Engineer: The target is 4a-hydroxytetrahydrobiopterin dehydratase from Sphingomonas: MDIPDGWAASADGKAIDKSFAFADFSEAFGFLTRVAMHAEKIDHHPEFTSVWNKVDFRLTSHDASGVTDRDAALARAIDKLAGQ

The starting binder is a nanobody, numbered sequentially along its chain: EVQLVESGGGLVQPGGSLRLSCAASGFTVRLWTIAWFRQAPGKEREGVSGIDIGRGSTYYADSVKGRFTISSDNAKNTVYLQMNSLRPEDTAVYYCAREYLFARNFGDESEYRYWGKGTLVTVSS

In silico complex, binder last:
């Protein structure tokens, strides 16, 4: 399992987290919307917090009580969407 | 990876000036709240100043208002603390920090996730 750069393990090791910042709320919400559409397509969904221009993600696999390759894949997709 | 590196500390006489720098990498300083904290020997770490360009906000502790000025150079991804009229009680290790997600009290250290290693400022005759 290969966790992308910038994602940090939670204290209990059961999740990975990363925060993103954008120019304004519109950009952050647009980004979050694109993540949501991708998450629905692959049937794997993040926890997230959205405050103005910032979005924080927490990725975990409930059925495995921890981080799996599905979380790593979603993390890579989120990073790609943030860079577009 | 998110990194903050302080510099510019040193020994200075009372009434003197120093400019501290906080060079950031792994994030854009313009998009995040950055704050300076300090810890004197035997004392709790305390907030000194903070800046959030996006919110158009600055913060100064009462003890430094009028003497310290926080600013940023977004092109260099660096935040500065200009410290004028320094006093012996300003002697401390100075740290810069970046907010966890959205700091509501710029002087509250629990709002900050990433911290530099600090730079020592000594104000002594």
């Amino acid at each position: 399992m290969d966790i992308p750069d910038g994602w940090a393990a939670s204290a209990d090791g059961k999740a990975i987290d990363k925060s993103f910042a954008f120019a304004d709320f519109s950009e952050a919400f647009g980004f979050l919307t694109r993540v949501a559409m991708h998450a629905e397509k692959i049937d794997h969904h993040p926890e997230f917090t959205s405050v103005w221009n910032k979005v924080d993600f927490r990725l975990t696999s409930h059925d495995a009580s921890g981080v799996t390759d599905r979380d790593a894949a979603l993390a890579r997709a989120i990073d790609k969407l943030a860079g577009q | 990876e998110v990194q903050l590196v302080e510099s510019g500390g040193g020994l200075v006489q009372p009434g003197g000036s120093l400019r501290l720098s906080c060079a950031a990498s792994g994030f854009t300083v313009r998009l995040w709240t950055i704050a300076w904290f300090r810890q004197a020997p035997g004392k709790e770490r305390e907030g000194v100043s903070g800046i959030d360009i996006g919110r158009g906000s600055t913060y100064y502790a009462d003890s430094v208002k009028g003497r310290f000025t926080i600013s940023s150079d977004n092109a260099k991804n660096t935040v500065y603390l200009q410290m004028n009229s320094l006093r012996p009680e300003d002697t401390a290790v100075y740290y810069c920090a970046r907010e966890y997600l959205f700091a509501r009290n710029f002087g509250d250290e629990s709002e900050y996730r990433y911290w530099g290693k600090g730079t020592l400022v000594t104000v002594s005759s």

Analyst: Every structure and binding effect here is predicted by computation, and none is measured in a laboratory.

Engineer: With the starting nanobody as the template, what does Arg55Gln in CDR2 do?

Analyst: Predicted affinity falls sharply. The binder's Arg55 lies against the target's Trp52, and with glutamine the model finds no reliable pose. A shorter, neutral side chain may be a poorer partner for that ring.

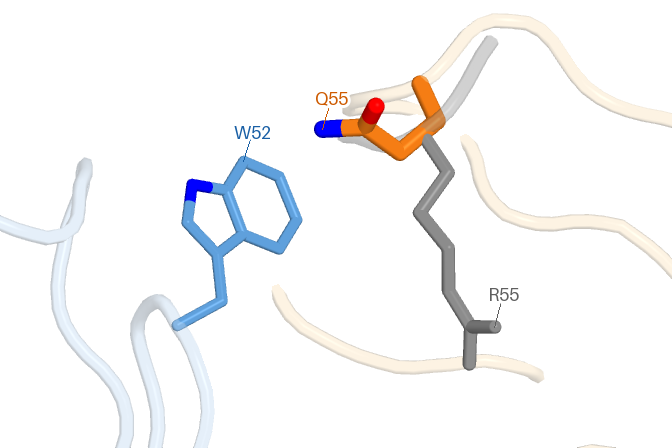
Arg55Gln overlaid on the template's pose near Trp52, with the old side chain gray, the new one orange and target residues blue. Here and below, any dashes link polar atoms that lie close in one sampled model; the text goes by what most predictions agree on, which may be fewer bonds.

Engineer: What about Arg98Lys, Glu99Asp and Phe102Arg together in CDR3?

Analyst: The calculation strongly disfavors them. In the template, Arg98 grazes the target's Ser19, Glu99 forms a salt bridge with its Lys54, and Phe102 rests on its Val51 and Trp52. The variant cannot be placed with confidence. Putting a charge on that hydrophobic patch could be costly, but the edits cannot be separated.

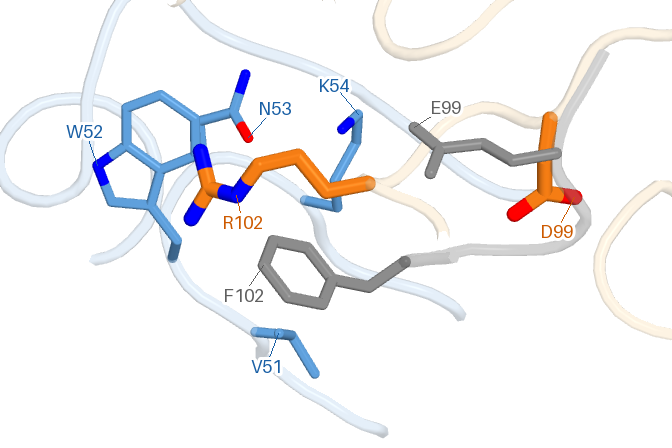
Phe102Arg and Glu99Asp overlaid on the template's pose, beside the target's Val51, Trp52 and Lys54.

Engineer: And Ile53Ala in CDR2 with Leu101His in CDR3?

Analyst: That is expected to be a weaker binder. Ile53 has no steady contact with the target, whereas Leu101 covers the target's Thr49, Lys54 and Asp56. The new pose is uncertain. Histidine may be too polar there, or alanine may leave CDR2 less supported.

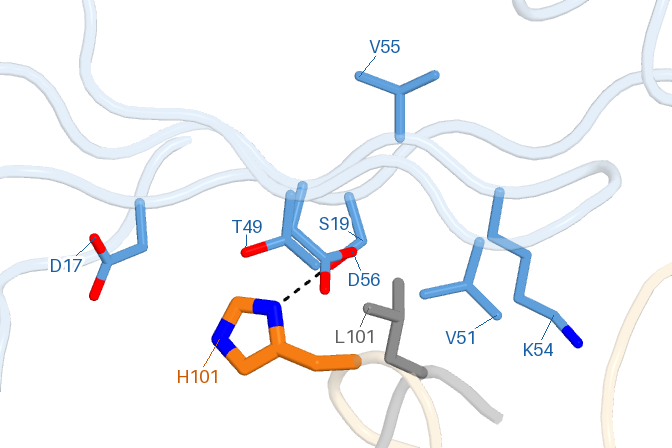
Leu101His with the target's Thr49, Val51, Lys54 and Asp56.

Engineer: How does Trp32Phe in CDR1 fare?

Analyst: Computed binding goes down steeply. Trp32 spreads across the target's Ser19, Phe20, Ala21 and Lys54, and phenylalanine yields no dependable pose. Its smaller ring probably cannot cover the same surface.

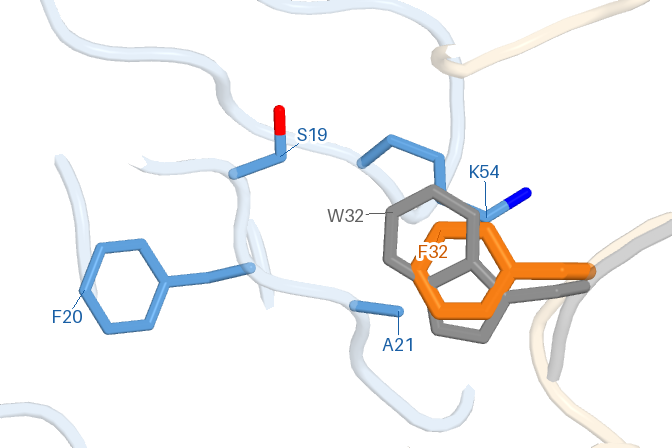
Trp32Phe overlaid on the template's pose, with the target's Ser19, Phe20, Ala21 and Lys54.

Engineer: What happens with Leu101Pro?

Analyst: By the model, it is less likely to bind. Leucine's fit against the target's Thr49, Lys54 and Asp56 gives way to an unsettled pose. Proline has less reach and constrains the backbone, either of which might disturb CDR3.

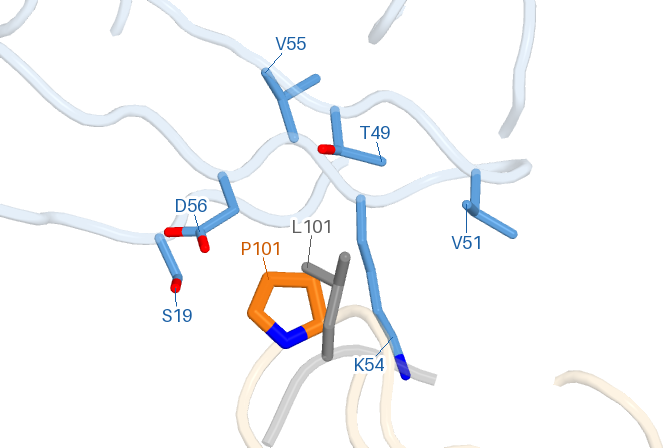
Leu101Pro beside the target's Thr49, Lys54 and Asp56.

Engineer: And Gly54Leu in the binder's CDR2?

Analyst: Predicted affinity rises, and this variant becomes the template. Glycine only brushes the target's Trp52, while leucine lightly touches its Phe22, Ala23 and Asn53. In CDR3, Tyr100 gains a backbone hydrogen bond to the target's Ser19 and settles against Ser19 and Asp56. Leucine's own contacts are faint, so the benefit may come from reseating the nanobody.

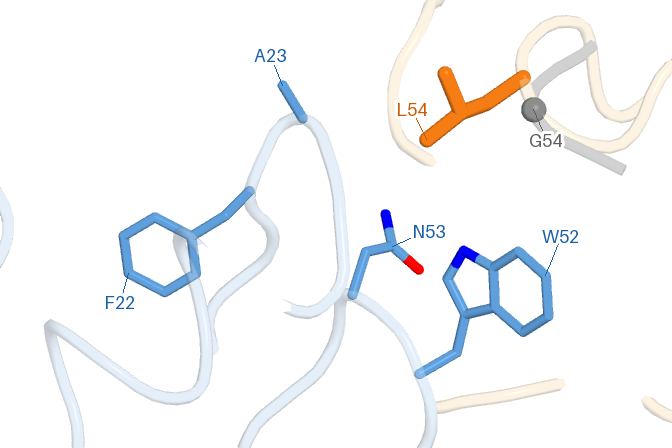
Gly54Leu among the target's Phe22, Ala23, Trp52 and Asn53.

Engineer: What does Leu101Val do on that template?

Analyst: It is expected to be a much weaker binder. Leu101 now spans the target's Thr49, Lys54, Val55 and Asp56, but valine reaches only Val51 and Asp56. The binder's Glu99 moves against Lys54, while Tyr100 loses its packing with Ser19 and Asp56 and its hydrogen bond to Asp56. Valine seems too short to seat the loop on these strands.

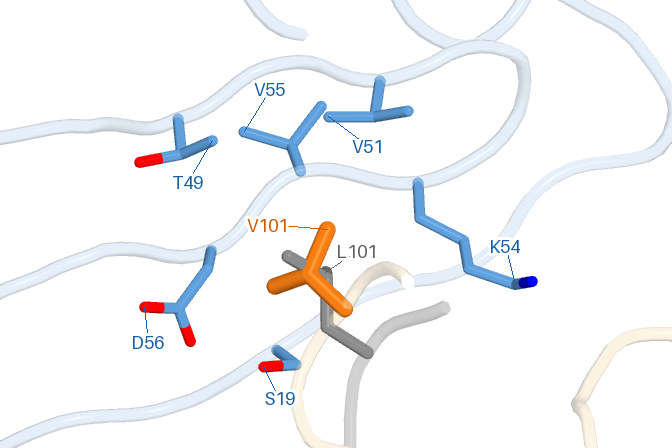
Leu101Val with the target's Thr49, Val51, Lys54, Val55 and Asp56.

Engineer: What about Glu99Phe, Leu101Phe and Phe102Leu?

Analyst: Computed binding drops a long way, and no trustworthy pose emerges. The edits remove Glu99's salt bridge to the target's Lys54, enlarge the side chain over its Thr49 and Val55, and take the ring off its Val51. The missing charge is a plausible cause, though it is not isolated.

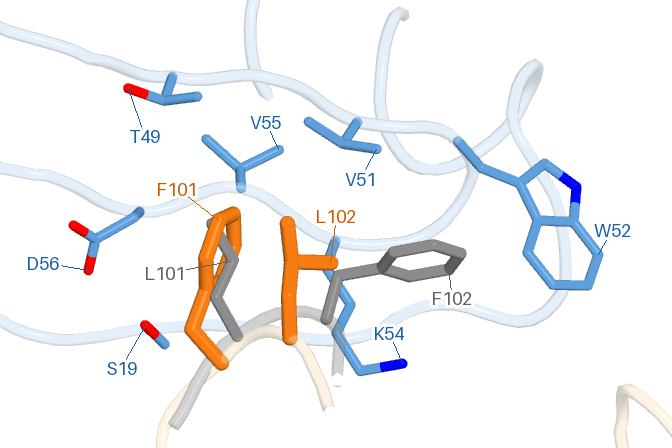
Leu101Phe and Phe102Leu near the target's Thr49, Val51, Lys54 and Asp56.

Engineer: And Leu101Phe with Phe102Trp?

Analyst: The calculation favors this pair, and both edits enter the template. Phe101 keeps leucine's contacts and adds the target's Ser19 and Val51. Trp102 extends from the target's Val51 to Trp52 and Lys54. The broader coverage apparently outweighs two drawbacks: the binder's Leu31 loses its backbone hydrogen bond to Lys54, and its Arg55 comes near that like charge. So Phe101 alone is unlikely to explain the previous variant's fall.

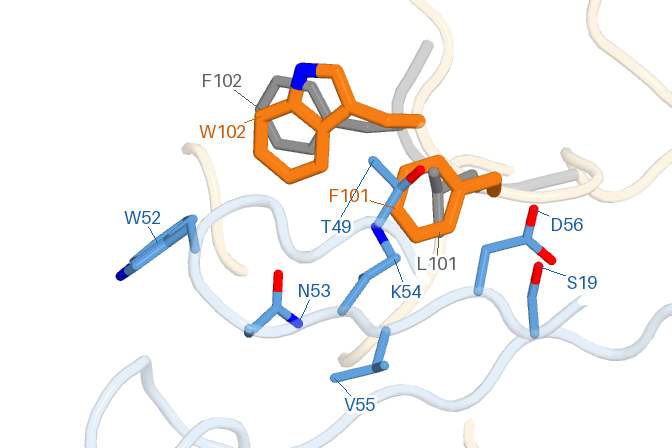
Leu101Phe and Phe102Trp with the target's Ser19, Thr49, Trp52, Lys54 and Asp56.

Engineer: How do Leu31Phe, Tyr100Phe and Phe101His fare together?

Analyst: The model makes this variant far less likely to bind and cannot settle on a pose. In the template, Leu31 in CDR1 meets the target's Ala21 and Phe22, Tyr100 hydrogen-bonds to its Asp56, and Phe101 lies across its strands. Added bulk at 31, the lost hydroxyl at 100 or a more polar ring at 101 could each contribute.

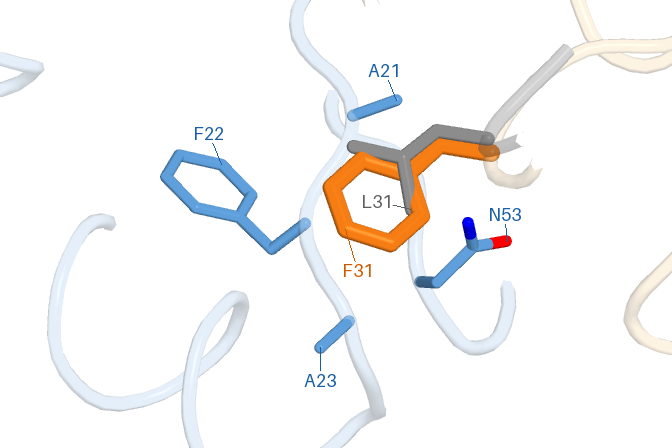
Leu31Phe beside the target's Ala21, Phe22, Ala23 and Asn53.

Engineer: What does Glu99Asp do alone?

Analyst: Predicted affinity falls. Aspartate keeps the salt bridge to the target's Lys54. The binder's Leu31 and Phe101 even gain backbone hydrogen bonds, to the target's Asn53 and Lys54 respectively, and Arg55 moves away from the lysine. These contacts do not explain the decline, though glutamate's extra length may allow a less strained bridge.

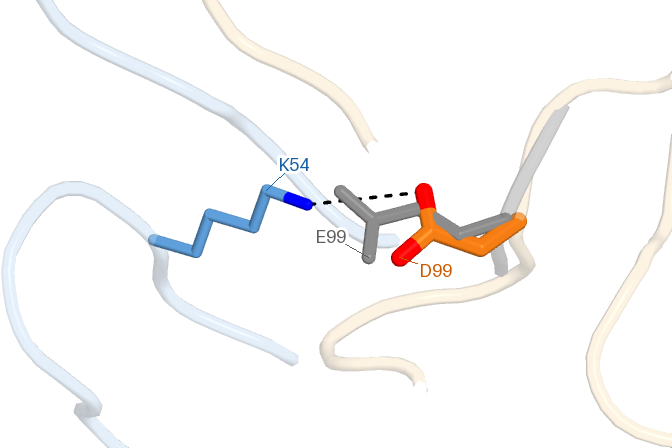
Glu99Asp and the target's Lys54.

Engineer: And Thr28Asp, Ile53Val and Trp102Tyr?

Analyst: Computed binding goes up, so the template takes all three. The binder's positions 28 and 53 make no lasting target contact before or after. Tyr102 keeps only the target's Val51, giving up Trp52 and Lys54. However, the binder's Arg55 returns to Trp52, and Phe101 gains a backbone hydrogen bond to Lys54. The smaller ring may give its neighbors room, but no single edit can take the credit.

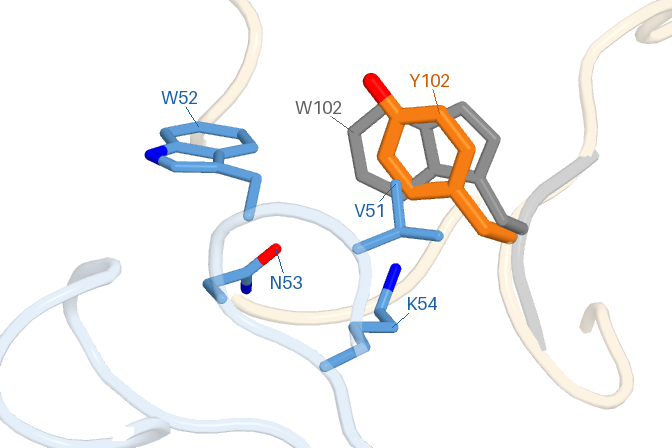
Trp102Tyr near the target's Val51, Trp52 and Lys54.

Engineer: What about Glu99Ala?

Analyst: It is heavily disfavored by the calculation. Alanine cannot form the salt bridge to the target's Lys54, and the pose becomes uncertain. As a lone edit, it suggests that this charge pair anchors the interface.

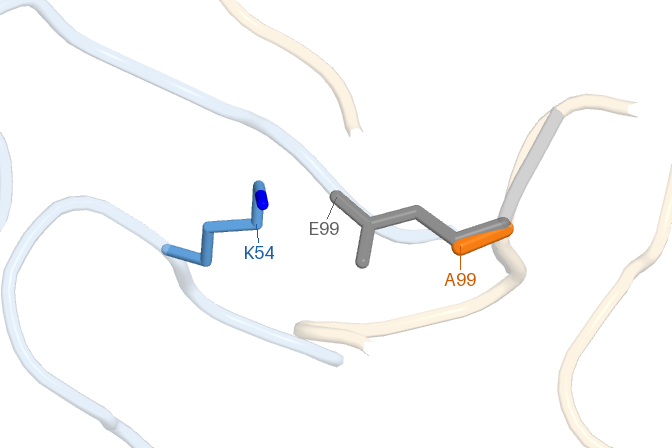
Glu99Ala overlaid on the template's pose beside the target's Lys54.

Engineer: What happens with Tyr102His and Arg104Lys in CDR3?

Analyst: The result is expected to be a weaker binder. His102 still meets the target's Val51, but Lys104 loses arginine's faint contact with it. Easing the binder's Arg55 away from the target's Lys54 does not compensate. Poorer cover for the hydrophobic valine is possible, though the contacts change too little to say.

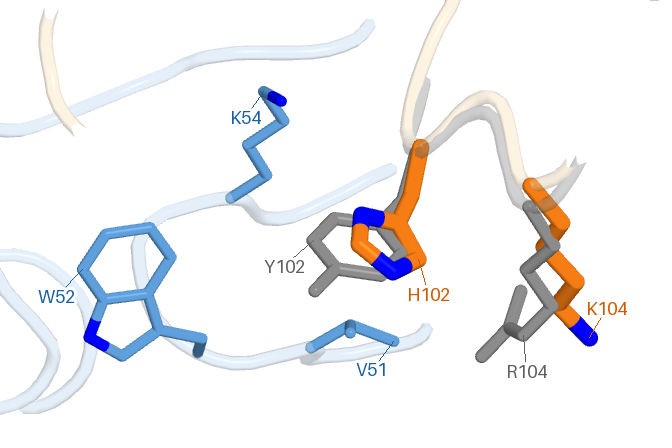
Tyr102His and Arg104Lys with the target's Val51, Trp52 and Lys54.

Engineer: And Leu54Ile with Tyr100Arg?

Analyst: By the model, this variant is more likely to bind, and it becomes the template. The binder's residue 54 shifts from the target's Trp52 and Asn53 to Ala23 and Trp52. Arg100 keeps the backbone hydrogen bond to the target's Ser19 and replaces tyrosine's hydrogen bond to Asp56 with a salt bridge. The binder's Arg113 also pairs with the target's Asp17. Matching these acidic residues plausibly helps, although isoleucine may share the credit.

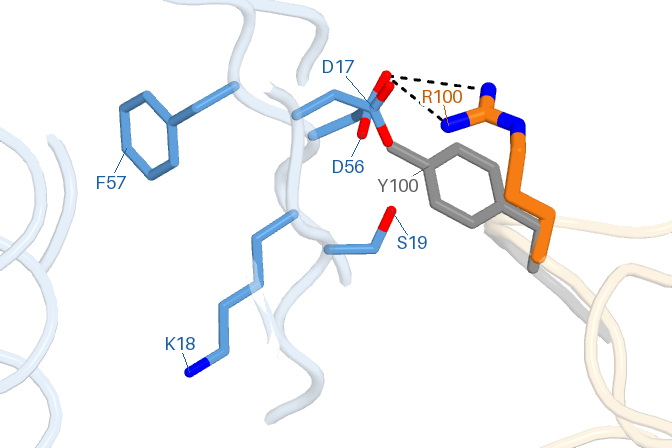
Tyr100Arg with the target's Asp17, Ser19 and Asp56.

Engineer: How do Tyr102Ile and Arg113Tyr fare?

Analyst: Predicted affinity falls a great deal. Ile102 still touches the target's Val51, but Tyr113 trades the salt bridge with its Asp17 for contact with its Ala8. The binder's Arg55 also leaves the target's Lys54, again without a rescue. Losing the bridge may matter, as may losing the ring at 102.

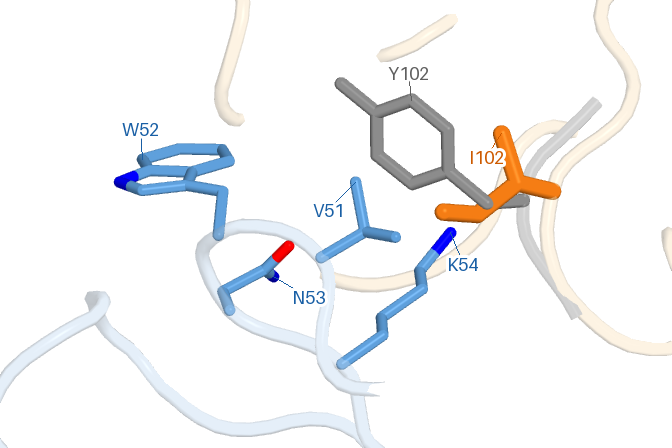
Tyr102Ile beside the target's Val51, Trp52 and Lys54.

Engineer: What does Arg100Leu do?

Analyst: Computed binding goes down sharply. Leucine just skims the target's Ser19, losing both the backbone hydrogen bond there and the salt bridge to Asp56. The binder's Phe101 also leaves Ser19, and its Arg113 parts from the target's Asp17. A polar partner for Asp56 appears to hold this whole side of the interface together.

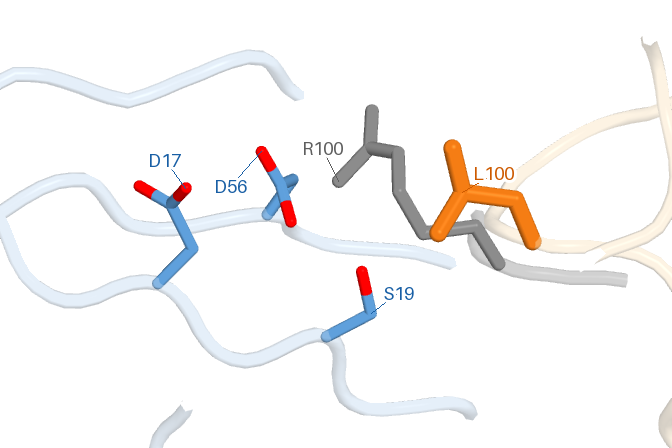
Arg100Leu with the target's Asp17, Ser19 and Asp56.

Engineer: What about Leu31Val and Tyr102Glu?

Analyst: The calculation strongly disfavors the pair. Val31 stays against the target's Ala21 but lacks the backbone hydrogen bond to Lys54 that Leu31 makes in this template. Glu102 keeps contact with the target's Val51 and adds a salt bridge to Lys54. That lysine already has the binder's Glu99 as a partner, so another acid may not repay the lost ring and hydrogen bond.

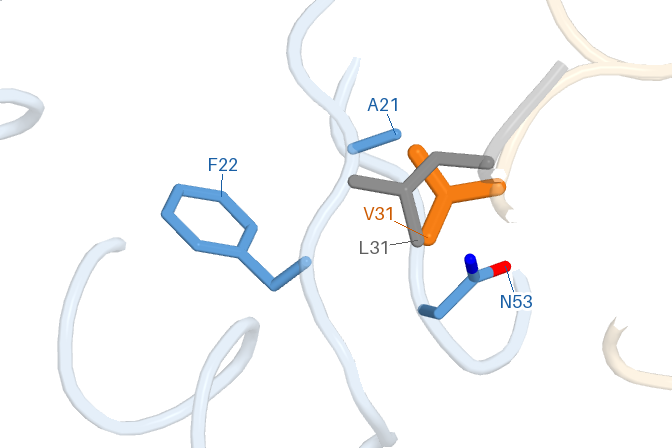
Leu31Val near the target's Ala21, Phe22 and Asn53.

Engineer: And Glu99Tyr, Phe101Trp and Arg104Lys?

Analyst: This is expected to be a far weaker binder, with no credible pose. It gives up Glu99's bridge to the target's Lys54, enlarges the broadly packed ring at 101, and alters a residue that grazes the target's Val51. The fall is consistent with Glu99Ala, so it says little about tryptophan itself.

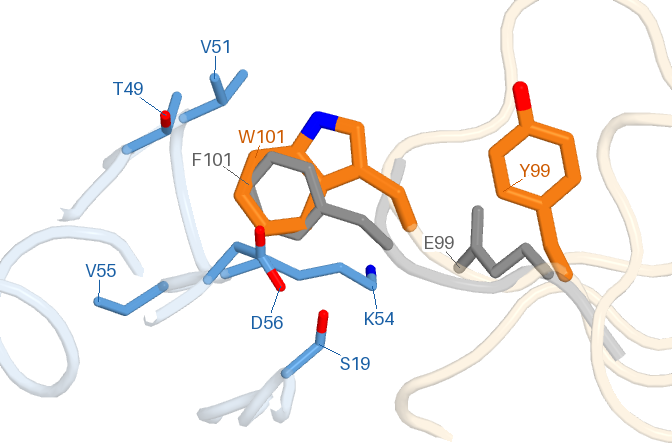
Phe101Trp and Glu99Tyr with the target's Ser19, Thr49, Lys54 and Asp56.

Engineer: Which design comes out best overall?

Analyst: It is the template carrying Thr28Asp, Ile53Val, Gly54Ile, Tyr100Arg, Leu101Phe and Phe102Tyr. Its predicted binding is far stronger than the starting nanobody's, and its modelled interface is confident.

Its sequence is: EVQLVESGGGLVQPGGSLRLSCAASGFDVRLWTIAWFRQAPGKEREGVSGIDVIRGSTYYADSVKGRFTISSDNAKNTVYLQMNSLRPEDTAVYYCARERFYARNFGDESEYRYWGKGTLVTVSS

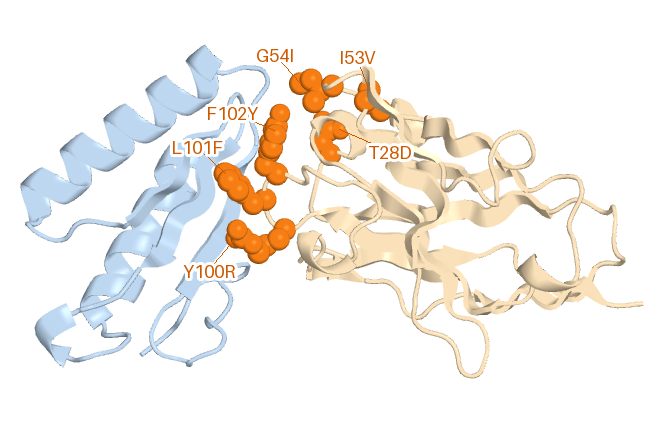
The whole final complex, with the target pale blue, the binder pale orange and the side chains that differ from the start as orange spheres.

Engineer: What does this target want from a binder?

Analyst: The predictions favor broad hydrophobic cover of its strands, with matched charges alongside. The binder's Trp32 covers the target's Ser19 through Ala21 and Lys54, while Phe101 spans Ser19, Thr49, Val51 and Lys54 through Asp56. Among the charges, the binder's Glu99 pairs with the target's Lys54, Arg100 with Asp56, and Arg113 with Asp17.

Around that core, the model favors a branched hydrophobic residue at binder position 54, near the target's Ala23 and Trp52. Arginine at binder position 55 is preferred to glutamine, despite its closeness to the target's Lys54. Leucine at 31, against the target's Ala21, and a large aromatic ring at 102, over its Val51, also belong to the favored designs, though neither position is changed alone.

The predictions argue against shrinking the binder's Trp32, shortening or neutralizing Glu99, making position 100 aliphatic, or putting valine or proline at 101. They also caution against adding polar contacts for their own sake, since a variant can gain a hydrogen bond or salt bridge and still lose predicted affinity.